User: The target is a YvrJ family protein from Bacillota.

Target sequence: MEDLWTQVGNVGFPMVMAFYLLVRMEPLIKELQKSVTLLTVVVARLGGLDYQEAKGLLEGKGVSK

Starting minibinder: SPEAIVASKEANRGRKLATLYTQINILIDILLKKLKEEEAKKEKDEKLIKEIKEILSAAYKTRSEIEATIAPLGPAIAFFAAYLHAVNN

Backbone model:
Amino acid sequence: MEDLWTQVGNVGFPMVMAFYLLVRMEPLIKELQKSVTLLTVVVARLGGLDYQEAKGLLEGKGVSK
Amino acid sequence: SPEAIVASKEANRGRKLATLYTQINILIDILLKKLKEEEAKKEKDEKLIKEIKEILSAAYKTRSEIEATIAPLGPAIAFFAAYLHAVNN
């Protein structure tokens, strides 16, 4: 009985959590994308970088010469 | 197959989160460098320093939210894939 409850907790809860997170992930990712975009604009204005320079740094990190 | 479609969608979400994590870390590094430069000035711009600290605080919060979203993704994908395999057998 205790082993069965342990198995339900070891399988059932992780399965429910996995499904819940997968369903909830898309709106969370979209919120994070908006936050990072806003922060990028703010940081670019602080650094005197134009938008293209800021975008290039974020997309092109590790660009070789 | 439905299993391949689910795995592809979850891999895409992982890539989006990894990109966001890289981006936020770059932003934090820029903010920390700028803060250090401003704090080293003999005549400090206290308003600018305060603004940088506030933006940095928001960036750390965003990074923590990204980390919290990434952390369960790998185990969730692996568990879901194993479940689908078990159901098909």

All structures and outcomes here are predicted by a model, and none is measured.

What does R13K+L20H+I26A do in the binder's first helix?

Advisor: Computed binding goes down sharply. In the starting design, binder Arg13 forms a salt bridge with target Glu26, hydrogen-bonds to the backbone of Leu22 and touches Ile29. Binder Leu20 rests against target Leu32, Gln33 and Val36, and binder Ile26 against target Leu58 and Lys61. The variant cannot be placed reliably, so no single substitution can be blamed. The start remains the working design.

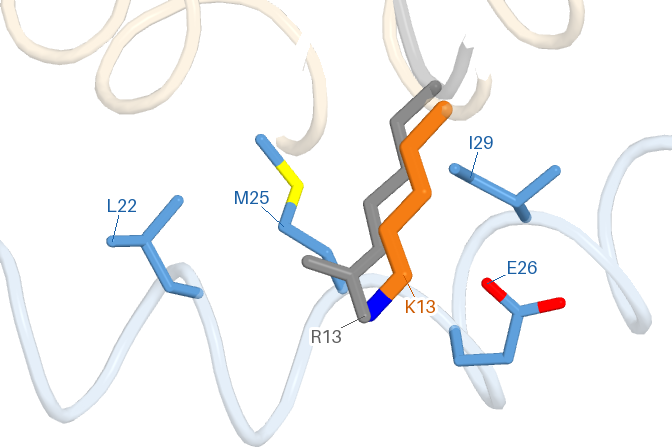
R13K overlaid on the earlier pose, with the old side chain gray, the new one orange, and target Leu22, Met25, Glu26 and Ile29 blue. The close-ups each come from a single predicted structure, whose polar contacts are dashed; the discussion ignores those that don't recur across predictions.

User: What about P75V, in the second helix?

Advisor: The modelled interaction gets stronger. Binder Pro75 has no steady partner, whereas valine meets target Leu21. Binder Ala76 also gains target Leu22, and binder Phe79 gains target Met17 and Ala18, although binder Lys16 and Thr69 lose target Glu26 and Met25, respectively. Valine probably helps by adding nonpolar contact and restoring a backbone hydrogen-bond donor to the helix. P75V enters the working design.

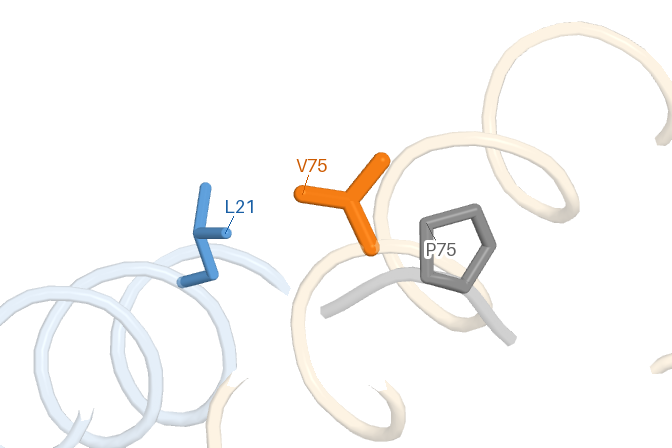
P75V beside target Leu21, with the old binder overlaid on the new pose.

User: How does I66M fare?

Advisor: It scores below the working design. Methionine still meets target Leu32 from the second helix, as isoleucine does, but binder Leu17, Thr62 and Val75 lose their respective contacts with target Ile29, Leu39 and Leu21. The longer side chain may disturb how the helices sit together. Ile66 stays.

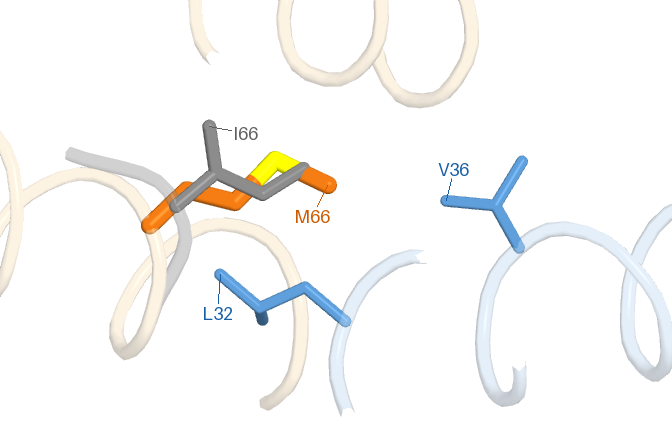
I66M with target Leu32 and Val36.

User: And Y83M, near the binder's C-terminus?

Advisor: This variant is less likely to bind, by the model. Binder Tyr83 covers target Val11 and Met15, while methionine touches Pro14 instead. Nearby, binder Val75, Ala76 and Phe79 lose target Leu21, Leu22 and Met17, respectively, suggesting that this end of the interface loosens. The substitution is dropped.

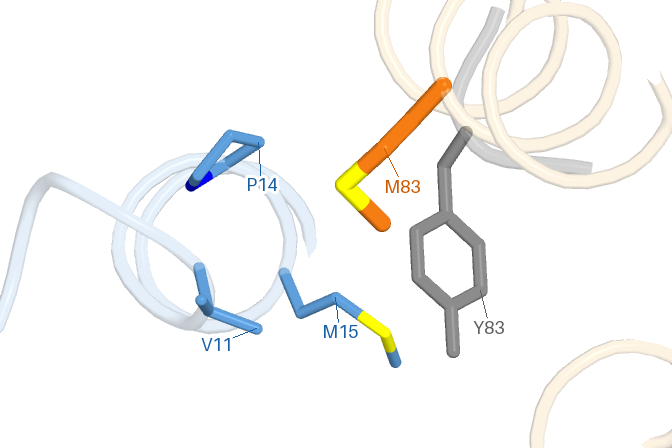
Y83M with target Val11, Pro14 and Met15, the old binder overlaid on the new pose.

User: What comes of a round with L27V+P72T+Y83V?

Advisor: Computed binding stays about level. Binder Leu27 reaches target Leu39, Thr40, Val43 and Leu58, of which valine keeps only Thr40. Binder Thr72 retains proline's contact with target Met25 and adds Leu21, while binder Val83 trades target Val11 for Pro14 and keeps Met15. Binder Gln23 gains a hydrogen bond to the backbone of target Leu57, and binder Ile24 meets target Val36. Gains and losses may cancel, and the working design is unchanged.

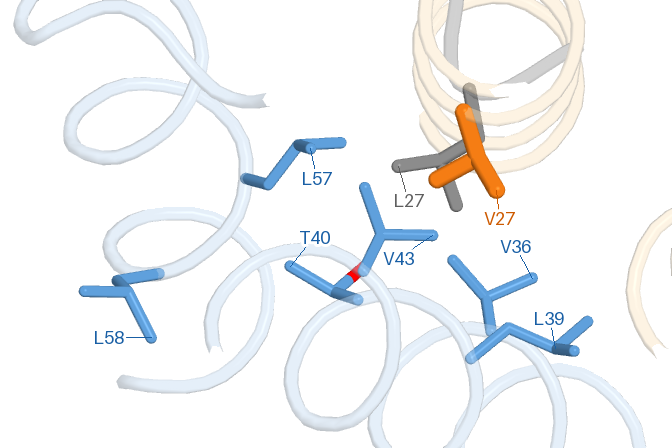
L27V among target Val36, Leu39, Thr40, Val43, Leu57 and Leu58.

User: What does I66F do?

Advisor: It is predicted to destabilize the complex severely. Binder Ile66 lies against target Leu32, but with phenylalanine there is no dependable arrangement of the two chains. Together with I66M, this suggests a snug site that suits a compact, branched side chain better than a longer or bulkier one. Isoleucine is kept.

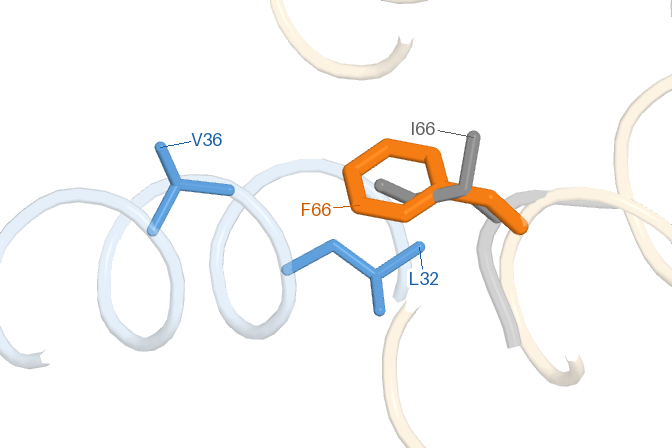
I66F with target Leu32 and Val36.

User: How about I52F, early in the second helix?

Advisor: It scores about the same as the working design. Binder Ile52 only grazes target Leu46, while the ring settles against Leu46 and Gly47. Binder Thr22 gains target Gly60 and Lys61, and binder Leu27 gains target Leu57, but binder Ile30, Ile55 and Thr62 lose target Val43, Leu46 and Leu39, respectively. Contact seems merely to be redistributed, and I52F is not carried forward.

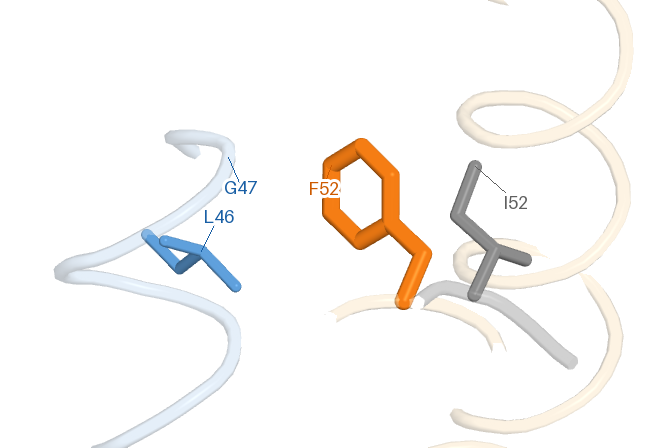
I52F beside target Leu46 and Gly47.

User: What happens with T22S+T62M+Y83V?

Advisor: The modelled interaction gets much weaker, and the set is dropped. In the working design, binder Thr22 has no steady partner, Thr62 meets target Leu39, and binder Tyr83 meets target Val11 and Met15. The variant's placement is too uncertain to give new contacts. Since Y83V is tolerated in another combination, crowding by binder Met62 is plausible, but this round does not isolate it.

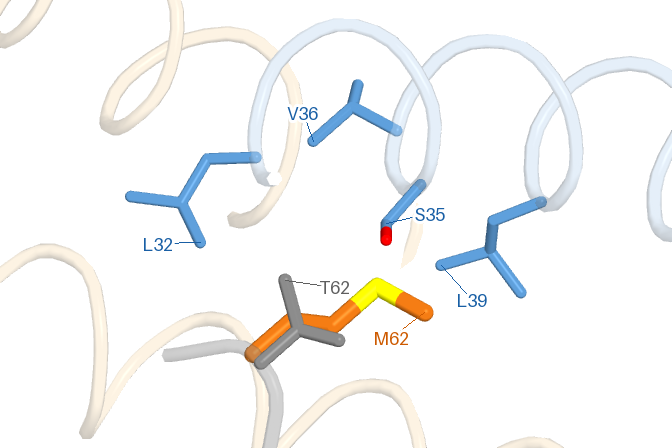
T62M among target Leu32, Ser35, Val36 and Leu39.

User: And E65F?

Advisor: By the model, this variant is far less likely to bind. Binder Glu65 just brushes target Leu32, and phenylalanine does no more. Binder Phe79 loses target Ala18 and Leu21, while binder Thr69 gains target Met25. The substitution removes a charge at the edge of the interface, though the contacts do not explain so large a fall. Glu65 stays.

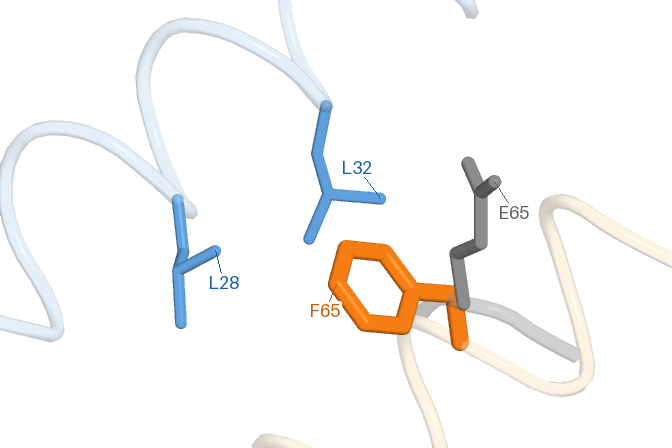
E65F near target Leu28 and Leu32.

User: What is the effect of L31Y+A58E+A59L?

Advisor: It scores far below the working design and is discarded. Binder Leu31 ordinarily sits against target Val43, while binder Ala58 and Ala59 skim target Leu39. The model finds no trustworthy placement for the variant. Added bulk, or a charge beside this nonpolar stretch, could be responsible, but the effects cannot be separated.

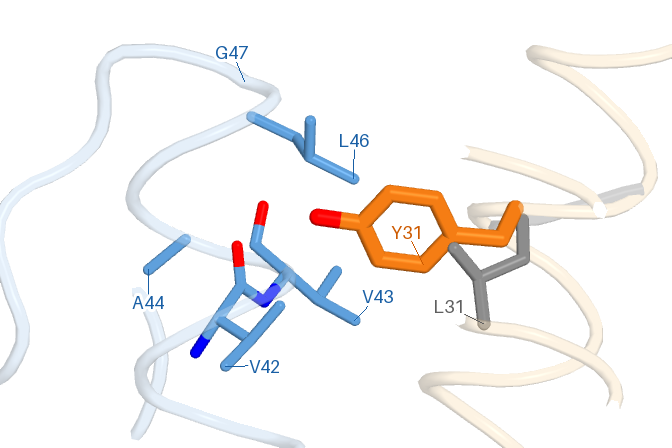
L31Y overlaid on the earlier pose, with target Val42, Val43, Ala44, Leu46 and Gly47.

User: What about V6S, near the binder's N-terminus?

Advisor: Computed binding goes down. Binder Val6 has a faint contact with target Leu22, and serine has no lasting one. Binder Val75 and Phe79 both lose target Leu21, and Phe79 also loses target Met17, though binder Thr69 gains target Met25. Valine may support this nonpolar cluster indirectly, and it is retained.

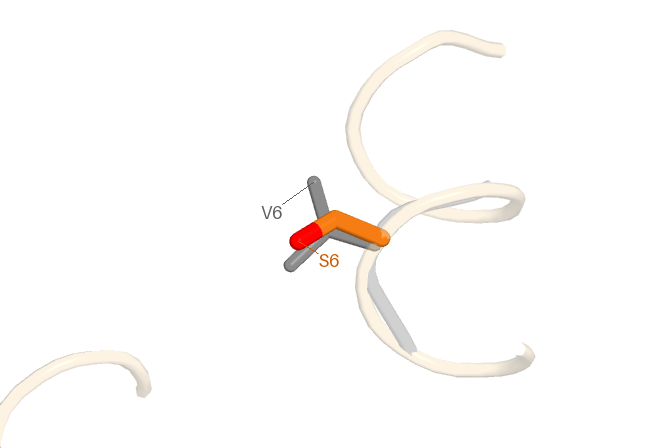
V6S with the old binder overlaid on the new pose and no target residue near enough to draw.

User: How does E65D compare?

Advisor: The modelled interaction hardly changes. Aspartate, like glutamate, sits at the fringe of target Leu32, and no contacts shift elsewhere. Shortening the side chain appears harmless when its negative charge is preserved. The working design keeps Glu65.

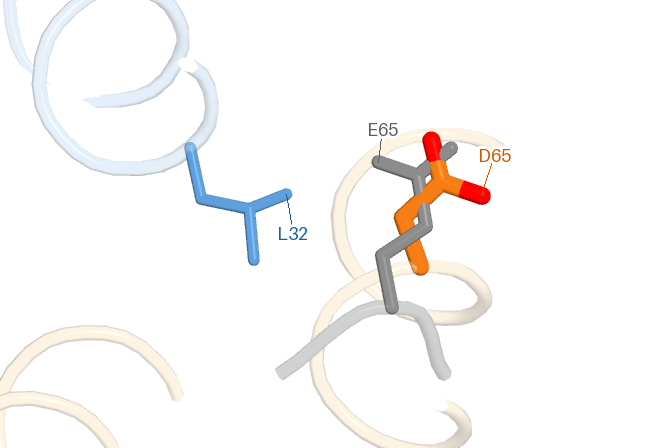
E65D beside target Leu32.

User: What does A76W give?

Advisor: It is predicted to destabilize the complex. Binder Ala76 nestles against target Leu21 and Leu22, whereas tryptophan reaches Met17, Ala18 and Leu21. Binder Thr69 gains target Met25, but binder Glu10, Val75 and Phe79 lose target Leu22, Leu21 and Pro14, respectively. The large ring probably makes its contacts at its neighbours' expense, and alanine stays.

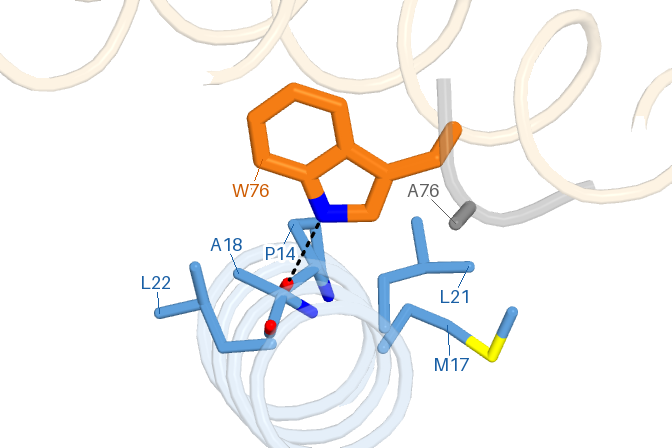
A76W among target Pro14, Met17, Ala18, Leu21 and Leu22.

User: And a round with I26S+P72D+F79R?

Advisor: The variant is about as likely to bind as the working design, by the model. Binder position 26 loses target Leu58, and binder Asp72 keeps only a trace of proline's contact with target Met25. Binder Arg79 has no steady partner, where phenylalanine covers target Pro14, Met17, Ala18 and Leu21. Binder Lys16 regains its salt bridge with target Glu26, but the contacts do not really explain why the losses cost so little. The set is not adopted.

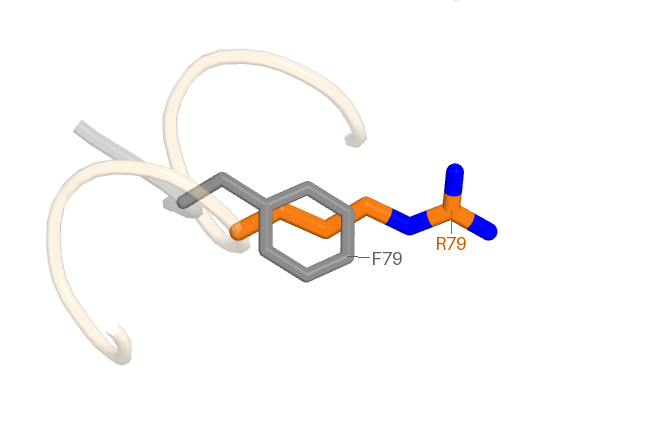
F79R with the old binder overlaid on the new pose and no target residue within drawing range.

User: What happens with E65I?

Advisor: Computed binding goes down steeply. Isoleucine engages target Leu32 more fully than glutamate does, yet binder Thr62, Val75 and Phe79 lose target Leu39, Leu21 and Met17, respectively. Taken with E65F and E65D, this suggests that binder position 65 prefers an acidic, or at least polar, residue despite its nonpolar neighbour. Glutamate remains.

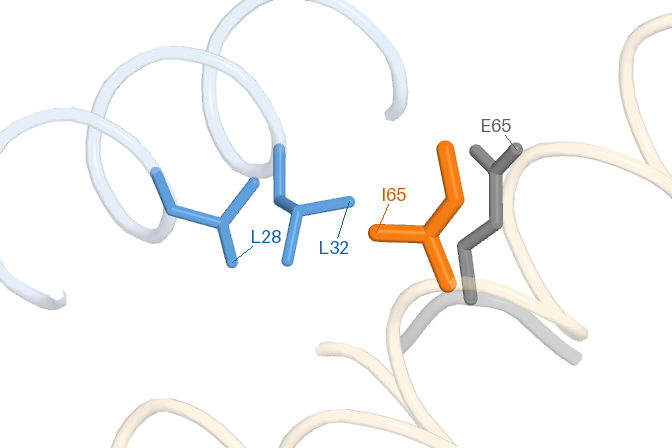
E65I near target Leu28 and Leu32.

User: How does I55T fare?

Advisor: It is predicted to stabilize the complex. From the second helix, threonine touches target Val42 and Leu46 just as isoleucine does, so the contacts leave the gain unexplained. A smaller, more polar side chain with similar branching may simply fit more comfortably. I55T joins P75V in the working design.

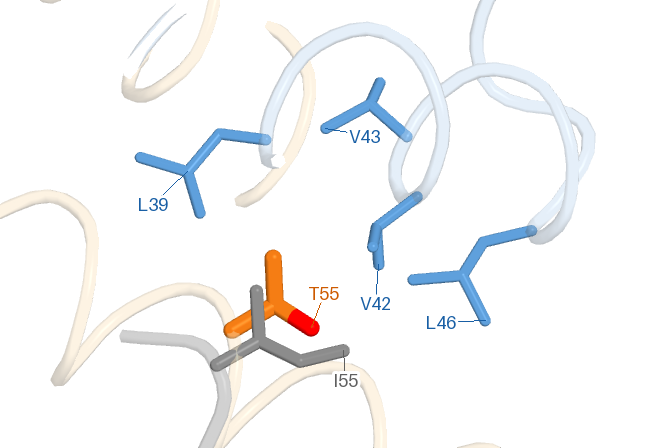
I55T with target Leu39, Val42, Val43 and Leu46.

User: What about E10A+L27I+P72M?

Advisor: This variant scores above the working design and replaces it. Binder Ala10 keeps glutamate's contact with target Leu22. Binder Ile27 holds target Leu39 but gives up Thr40 and Val43. Where binder Pro72 meets only target Met25, methionine extends across Leu21, Arg24, Met25 and Leu28. Binder Glu51 also gains target Leu46, and binder Thr69 gains target Met25. Methionine's flexible reach is a plausible contributor, but the credit belongs to the combination.

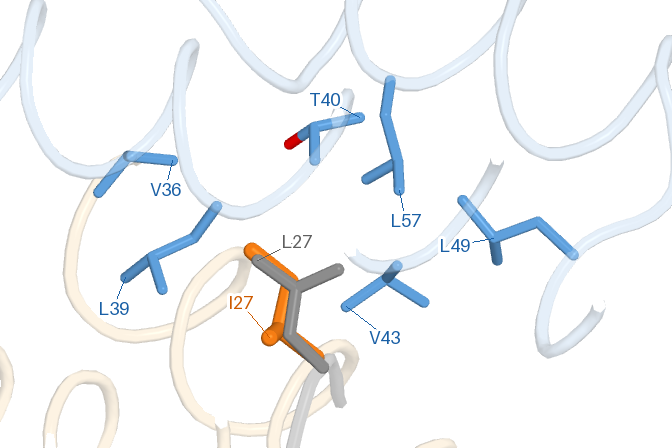
L27I among target Val36, Leu39, Thr40, Val43, Leu49 and Leu57.

User: Which design ranks highest overall?

Advisor: The one carrying E10A+L27I+I55T+P72M+P75V. It scores far above the start, and its interface is predicted with confidence.

Final sequence: SPEAIVASKAANRGRKLATLYTQINIIIDILLKKLKEEEAKKEKDEKLIKEIKETLSAAYKTRSEIEATIAMLGVAIAFFAAYLHAVNN

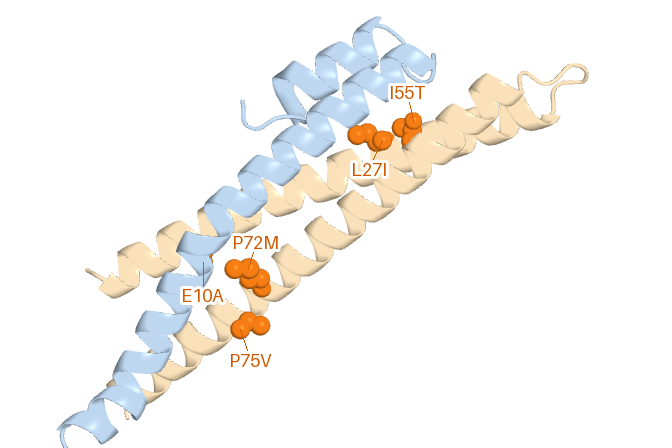
The whole final complex, with the target pale blue, the binder pale orange and the side chains that differ from the start as orange spheres.

User: What does this target want from a binder?

Advisor: The predictions favor a long, mostly nonpolar face spread over two helices. On the first, binder Leu17, Leu20, Ile27, Ile30 and Leu31 follow the target from Ile29 to Val43 with aliphatic side chains. Polar links supplement them: binder Arg13 and Gln23 hydrogen-bond to the backbones of target Leu22 and Lys61, and binder Glu51, on the second helix, pairs with target Arg45. None of these positions is tested alone.

Along the second helix, the model prefers threonine to isoleucine at binder position 55, facing target Val42 and Leu46, and favors isoleucine at 66, facing target Leu32. Around target Leu21 to Met25, it favors valine at binder position 75, a small residue at 76 and, as part of a combination, methionine at 72. Binder Val6 and Tyr83 cover the area around target Met15, and each outranks its single replacement. Binder Phe79 makes broad contact, though one combination replaces it at little predicted cost.

The predictions argue against extra length or bulk at binder positions 66 and 76, serine at 6 and methionine at 83. They also favor keeping position 65 acidic, since hydrophobic replacements there lower computed binding greatly, even when one makes closer contact with the target.